Side chains at the interface between a nanobody and a DUF6917 protein

The target is a bacterial DUF6917 domain-containing protein, or possibly one domain of it: MHGESVVKYATHGTLVKVLTHRRDDRGMRLEDFASRCVRRGEIHELVTTDQRETAAGTRVDRVGFLGFAEMGCGGVLDRGDQVWIDGRPVGTVLGFDSCHFPNHYNILISVPEPVTGRDLALAPRADVRFVPAAAEPDGTTEMPEEEVEELR

The starting binder is a nanobody: EVQLVESGGGLVQAGGFLRLSCELRGSTFSKYTMAWFRQAPGKEREFVAGMSSNGLPWEFVKGRFTISRDNAKSTVYLQMSSLKPEDTAIYFCARYRNFPIIPSPEYYAYWGRGTQVTVSS

Predicted starting complex, target first:
Amino acid sequence: MHGESVVKYATHGTLVKVLTHRRDDRGMRLEDFASRCVRRGEIHELVTTDQRETAAGTRVDRVGFLGFAEMGCGGVLDRGDQVWIDGRPVGTVLGFDSCHFPNHYNILISVPEPVTGRDLALAPRADVRFVPAAAEPDGTTEMPEEEVEELR
Amino acid sequence: EVQLVESGGGLVQAGGFLRLSCELRGSTFSKYTMAWFRQAPGKEREFVAGMSSNGLPWEFVKGRFTISRDNAKSTVYLQMSSLKPEDTAIYFCARYRNFPIIPSPEYYAYWGRGTQVTVSS
């Protein structure tokens, strides 16, 4: 999951709208590029998925919507960036979908299973951070597929 | 078999203190988000506090309940202070993945049997 997230400062933003629904058939497509430049004031959508494949054009169907975030600074968002909301880890950037460009991008966030803004008890004005991945992750950015022994 | 075993509940006067414990047995502990939920009679199960695998807490009963964990003992704690009659409930321990902390109970597949907390006026 750790893409091209390298030495850079963290990009921050603020939730301006919370979303509360999930889709199993959304039809997003992962863009070829592992990074996106953002400017202060841009508003982009945050979308969670349990998908971890990064091949260009990969179809992303199972999603939970977190909300829209306004960027508080300019920066570069990269695949592998850690996503923190209100000081707590949520997931890592998987990539981007631009089906609504130039209006906004969908920032795809890899999580163990799709969650919505309601599921995470998010509120408008929540702090959003895109934190560069360390050379060695501290465990909070890791999205293990399955750790629990669900054996028979 | 994975088991979550709560303890520390009981009867306490308003304004009192209790410390709940939940031991995870049959699995590694340090990689998981642990959470406390409670359910009062006739009510839905509601989130009380959680702690992600990296030790970061989220506490919904601000200023009164504090979550902590001890990875060496495979145990998560809920320190309850300034208890009120409305805190009366069965308190349940639950386990999730490494993160995030999720206040919604439907995401948790592993639950303890619960421990009763009764706060008298």

The site on the target includes a strand surface around W84 and R88 to G91, a loop from P112 to V115, a short helix from R118 to L120, and an acidic stretch from E142 to E150. The nanobody approaches mainly through CDR3, with help from CDR1 and CDR2. Numbering is sequential along each chain and follows no antibody scheme. All structures and outcomes here come from computation, not measurement. Each round edits the working design, meaning the best one so far.

Round 1 tries Y107T in CDR3. Predicted affinity falls far below that of the starting design. The binder's Y107 hydrogen bonds to target R22, D119 and the backbone of P114, while packing against E113, V115 and D119. With threonine, no reliable complex emerges. Threonine keeps a hydroxyl but probably lacks the reach and flat surface to serve so many partners. Y107 stays.

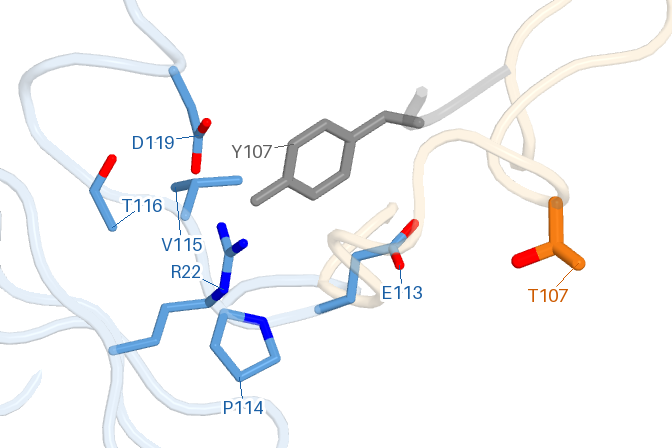
Y107T laid onto the earlier pose near target R22, E113, V115 and D119, with the old side chain gray, the new one orange and target residues blue. These views use one predicted model apiece and draw its polar contacts as dashes; the discussion ignores those that don't recur across predictions.

Round 2 pairs L56V in CDR2 with N98S in CDR3. This variant is expected to outperform the working design. Binder L56 touches only target W84, whereas the shorter, branched valine also meets R88 and P89. Binder N98 hydrogen bonds to the backbone of target G139 and E142; S98 instead bonds to E147 through its own backbone. Binder F99, I102 and P103 each give up some packing. The smaller side chains may let the loops settle more comfortably, but neither can take the credit alone. Both edits are carried forward.

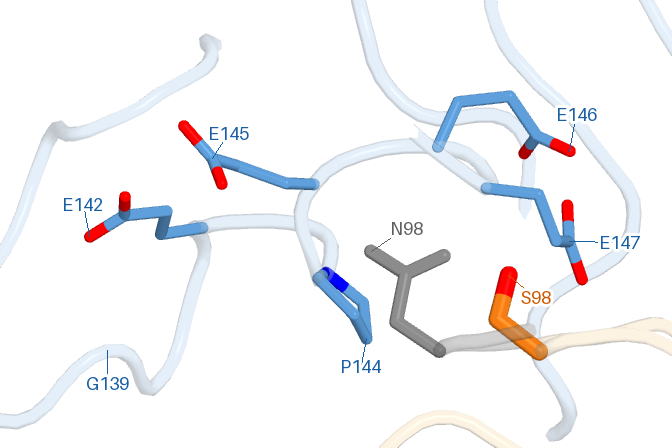
N98S with target G139, E142 and P144 to E147.

Round 3 makes two CDR3 edits, Y96F/Y107R. The computed verdict on binding is much worse, and the nanobody adopts a different pose. Binder residue 96 leaves target E113 to pack on W84 and P89, while R107 finds no lasting partner. Arginine might seem suited to the nearby acids, but it cannot reproduce a tyrosine ring and could be repelled by target R22. Either edit may contribute, and neither is kept.

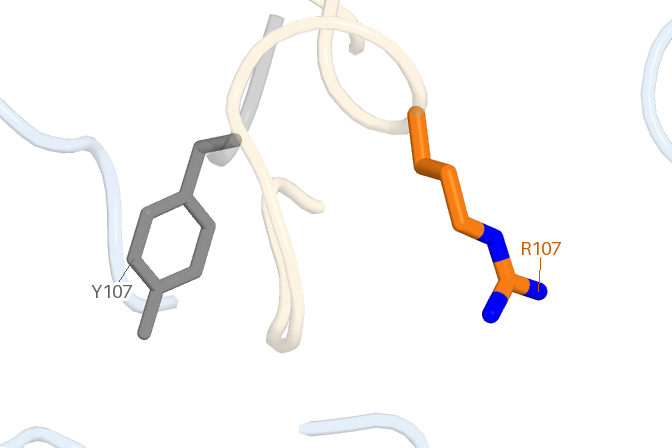
Y107R with the old binder laid onto the new pose and no target residue near enough to draw.

Round 4 tests W58Y in CDR2. Against the working design, predicted binding is far weaker. The binder's tryptophan lies against target R88, L120 and A121, linking the strand surface to the helix. The tyrosine variant cannot be placed with confidence. A single ring may be too small to span these residues, so W58 remains.

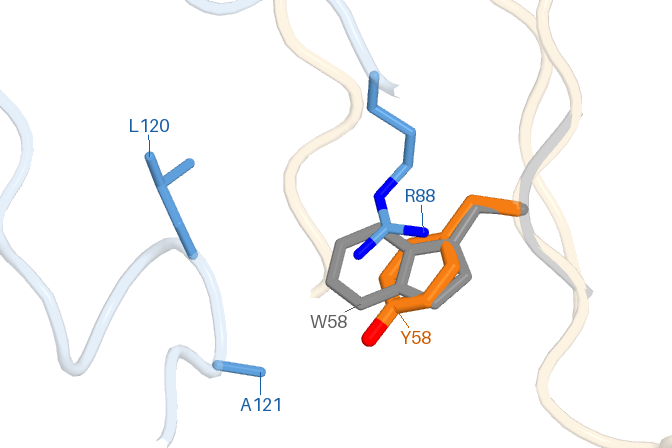
W58Y laid onto the earlier pose beside target R88, L120 and A121.

Round 5 takes Y96F on its own. In the model, this variant seems to bind far less strongly than the working design. Binder Y96 packs on target E113, and removing just its hydroxyl leaves no dependable pose. A hydrogen bond to that glutamate is a plausible reason, though an uncertain one: it appears in the starting complex but not in the present working design. The edit is dropped.

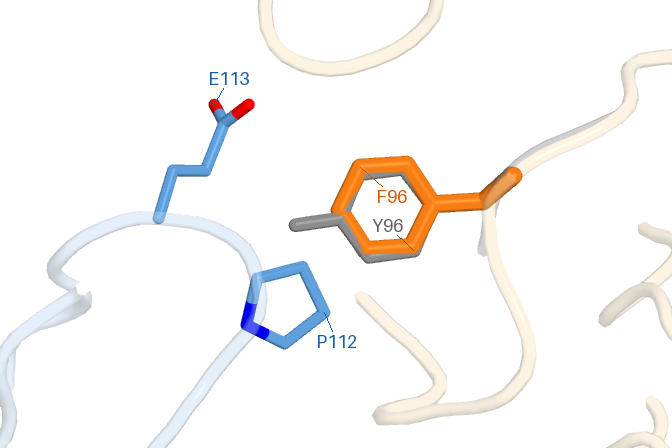
Y96F laid onto the earlier pose next to target P112 and E113.

Round 6 introduces S53D in CDR2. The edit is predicted to leave the strength of the interaction about where it is. Neither serine nor aspartate makes steady contact with the target, which probably explains the indifference. Elsewhere, binder I102 and S104 gain contacts with target D119, while binder R97 loses a salt bridge to E147. The working design keeps its serine.

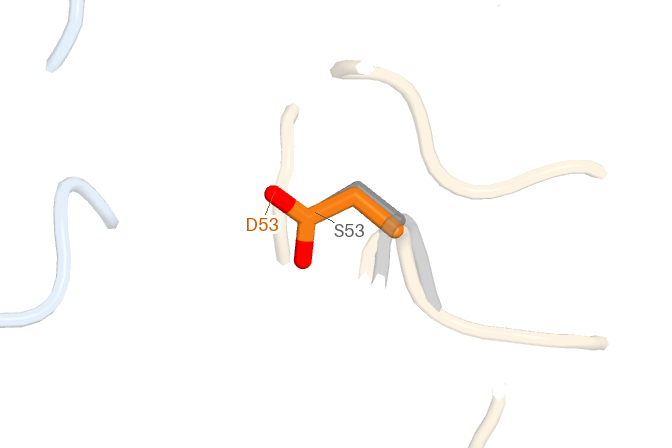
S53D with the old binder laid onto the new pose and no target residue within drawing range.

Round 7 tries S53Y at the same position. Predicted affinity improves over the working design. Tyrosine reaches target P144 and packs on it, and aromatic rings often sit well against proline. Binder Y32 also gains a hydrogen bond to target E147, although binder V56 loses W84 and P89, and R97 stops packing on E147. Serine and aspartate are apparently too short to use this surface. S53Y joins the working design.

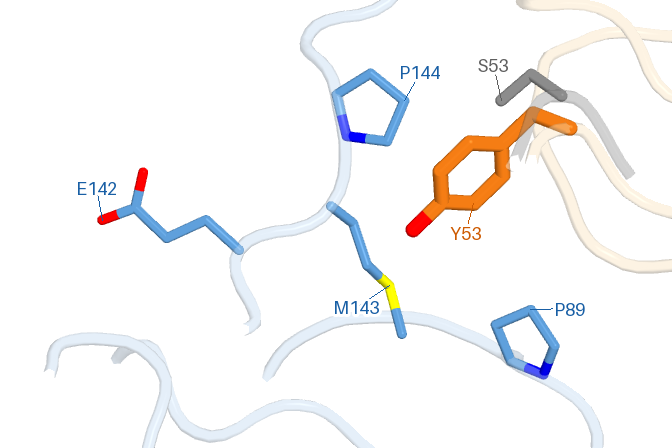
S53Y with target P89, E142, M143 and P144.

Round 8 makes the edit Y107S. The working design is expected to remain the better binder by a wide margin. Tyrosine's network with target R22, D119 and the P112 to V115 loop gives way to no trustworthy pose. As with threonine, a hydroxyl held close to the backbone seems unable to replace one at the end of a ring. Y107 is retained.

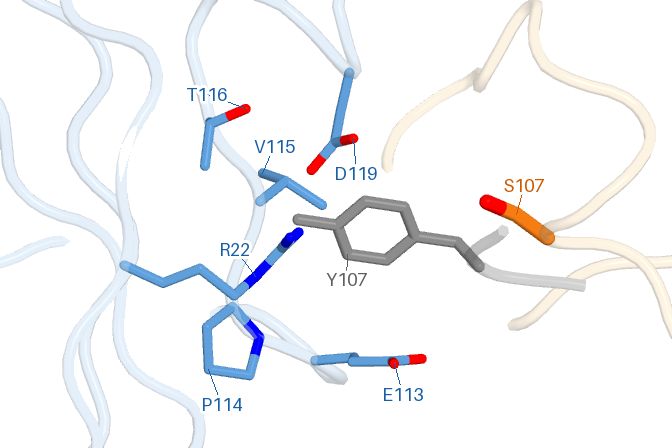
Y107S beside target R22, E113, P114, V115 and D119.

Round 9 tests P103I in CDR3. The computed verdict is improved binding. The binder's proline packs on target L120 and A121. Isoleucine packs on D119 and A121 and adds a hydrogen bond between its backbone and that of D119. Proline has no amide hydrogen and restricts the backbone, so replacing it may allow this pairing while preserving a nonpolar side chain. Binder Y53 also gains a hydrogen bond to the target's E142 backbone, R97 a salt bridge to E146, and I102 packing on V115. The edit is carried forward.

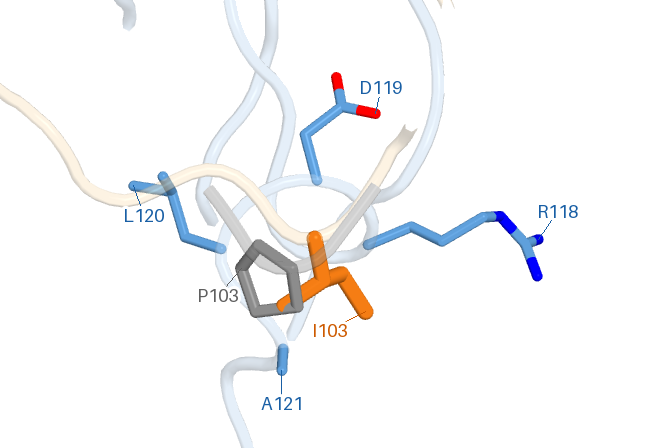
P103I with target R118, D119, L120 and A121.

Round 10 puts F99K into CDR3. Compared with the working design, modelled binding is much weaker. Binder F99 nestles among target P89, V90, G91, M143 and P144, a largely nonpolar group. With lysine, the complex has no convincing arrangement. Acidic residues lie nearby, but losing the ring and placing a charge in this patch probably costs more than they can repay. F99 stays.

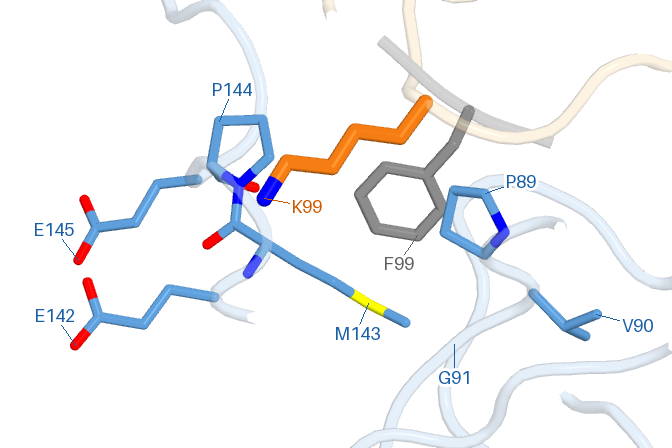
F99K laid onto the earlier pose among target P89 to G91 and E142 to E145.

Round 11 combines Y96W/P100G, both in CDR3. This variant appears, by prediction, to bind far less strongly than the working design. Binder Y96 now both packs on and hydrogen bonds to target E113, and P100 rests on L120. The variant yields no reliable pose. Tryptophan, like phenylalanine, lacks the hydroxyl, while glycine removes packing surface and may loosen the loop. Their effects cannot be separated, and both are discarded.

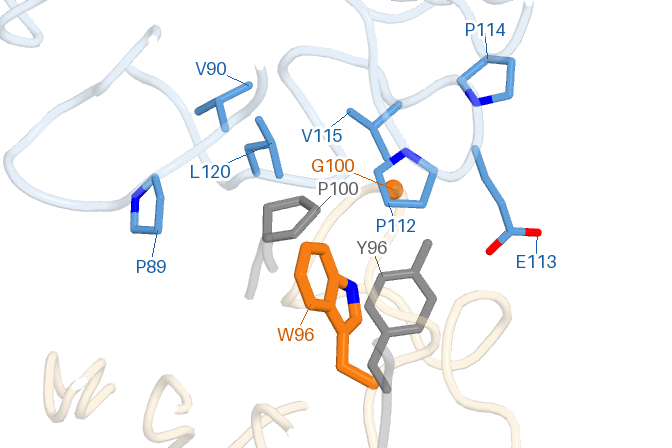
Y96W/P100G laid onto the earlier pose near target P89, V90, P112 to V115 and L120.

Round 12 joins edits in CDR1 and CDR3, Y32R/F99M. The pair is predicted to weaken the interaction greatly. Binder Y32 packs on target E147, and F99 occupies its nonpolar patch; afterward, the nanobody's position is unresolved. Arginine suits the local charge and methionine stays hydrophobic, yet both trade a rigid ring for a flexible chain. Shape may be the issue, at one position or both. Neither edit is adopted.

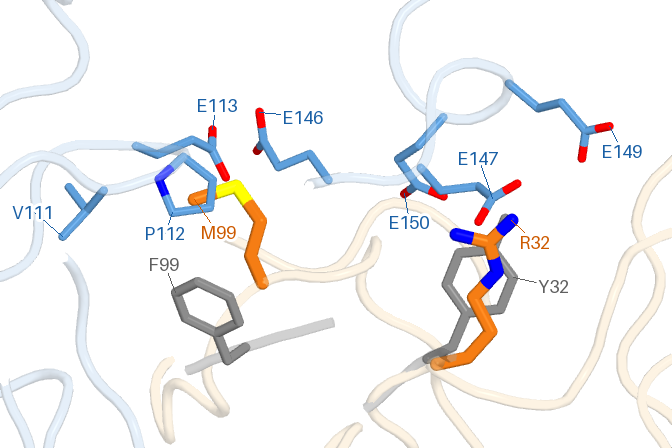
Y32R/F99M laid onto the earlier pose with target P112, E113, E146, E147 and E150.

Round 13 tries R97W/I101Y in CDR3. Expected affinity drops sharply from that of the working design. Binder R97 packs on target P112 and forms a salt bridge with E146, whereas I101 only grazes R88, D119 and L120. No credible complex forms in the model. Tryptophan cannot keep the salt bridge, and either bulky ring could crowd the loop, so the cause stays open. Both original residues remain.

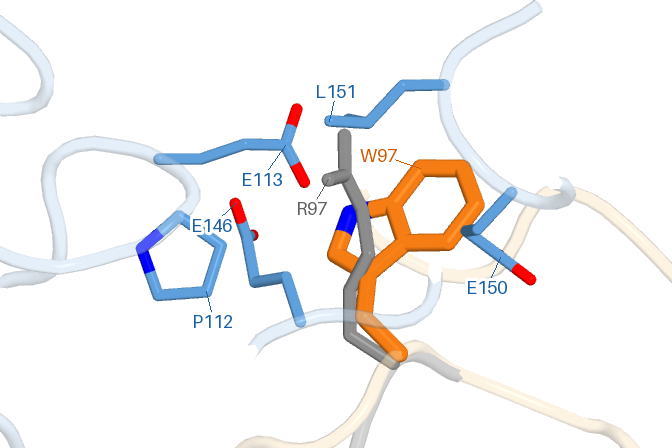
R97W laid onto the earlier pose near target P112, E113, E146, E150 and L151.

Round 14 tests I101P. The working design is predicted to stay far ahead as a binder. The isoleucine's faint contacts with target R88, D119 and L120 do not explain why the variant has no dependable pose. A second proline directly after binder P100 may distort CDR3 and displace its contacting residues. I101 is kept.

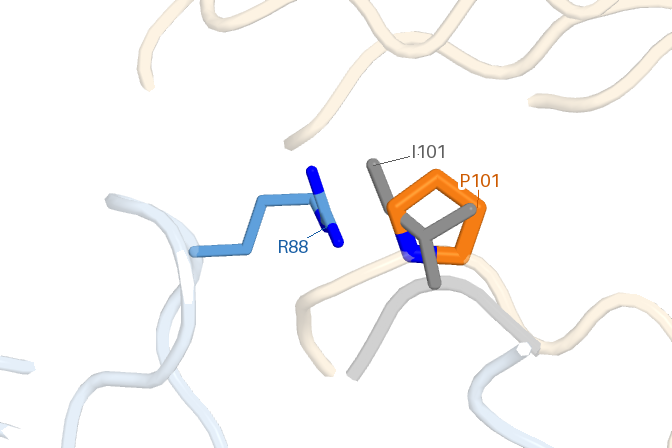
I101P laid onto the earlier pose beside target R88.

Round 15 pairs Y32H/Y107I. The computed verdict is much poorer binding. Histidine offers a smaller ring where binder Y32 meets target E147, and isoleucine cannot make Y107's side-chain hydrogen bonds to R22, D119 and P114. Again the nanobody cannot be placed reliably. The other results at position 107 make Y107I the likelier cause, but Y32H is never tested alone. Neither is kept.

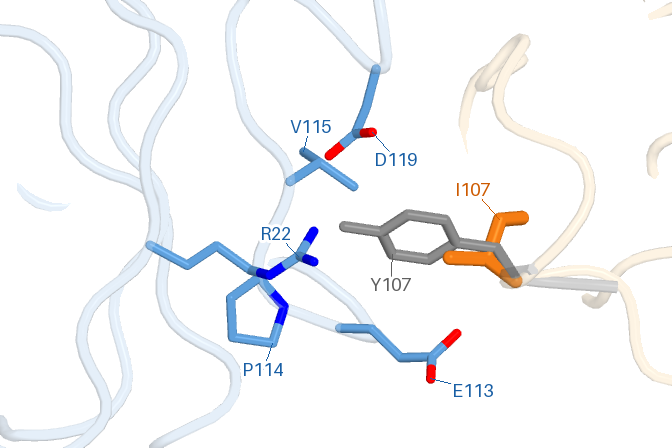
Y107I laid onto the earlier pose with target R22, E113, P114, V115 and D119.

The best design overall comes from round 9 and carries S53Y/L56V/N98S/P103I: EVQLVESGGGLVQAGGFLRLSCELRGSTFSKYTMAWFRQAPGKEREFVAGMSYNGVPWEFVKGRFTISRDNAKSTVYLQMSSLKPEDTAIYFCARYRSFPIIISPEYYAYWGRGTQVTVSS

Its predicted binding is far better than that of the starting nanobody, and its interface is modelled with confidence.

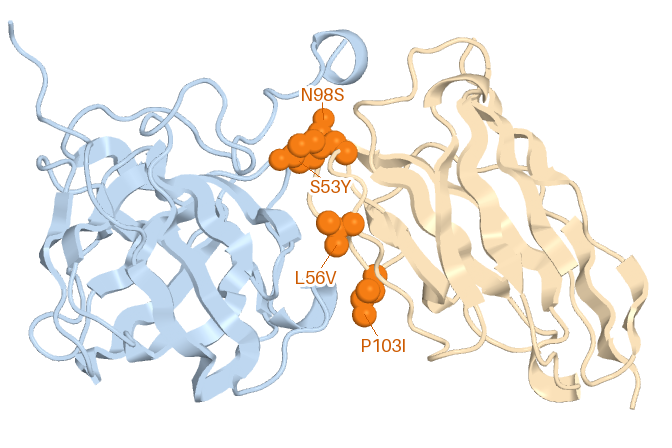
The whole final complex, with the target pale blue, the binder pale orange and side chains that differ from the start as orange spheres.

The predictions favor a binder anchored by aromatic side chains: Y107 between target R22, D119 and the P112 to V115 loop, Y96 with its hydroxyl at E113, W58 across R88, L120 and A121, and F99 in the patch around P89 and M143. They also favor a ring at binder position 53 that reaches target P144, and isoleucine at 103 with its backbone paired to D119. V56 and S98 are supported only as a pair. In the final model, binder K31, R95 and R97 form salt bridges with target E147, E150 and E146, respectively, suggesting that positive charge suits this acidic stretch, although no single edit tests that. The predictions argue against shrinking the rings at 58 and 107, removing the hydroxyl at 96, placing lysine at 99 or putting proline at 101.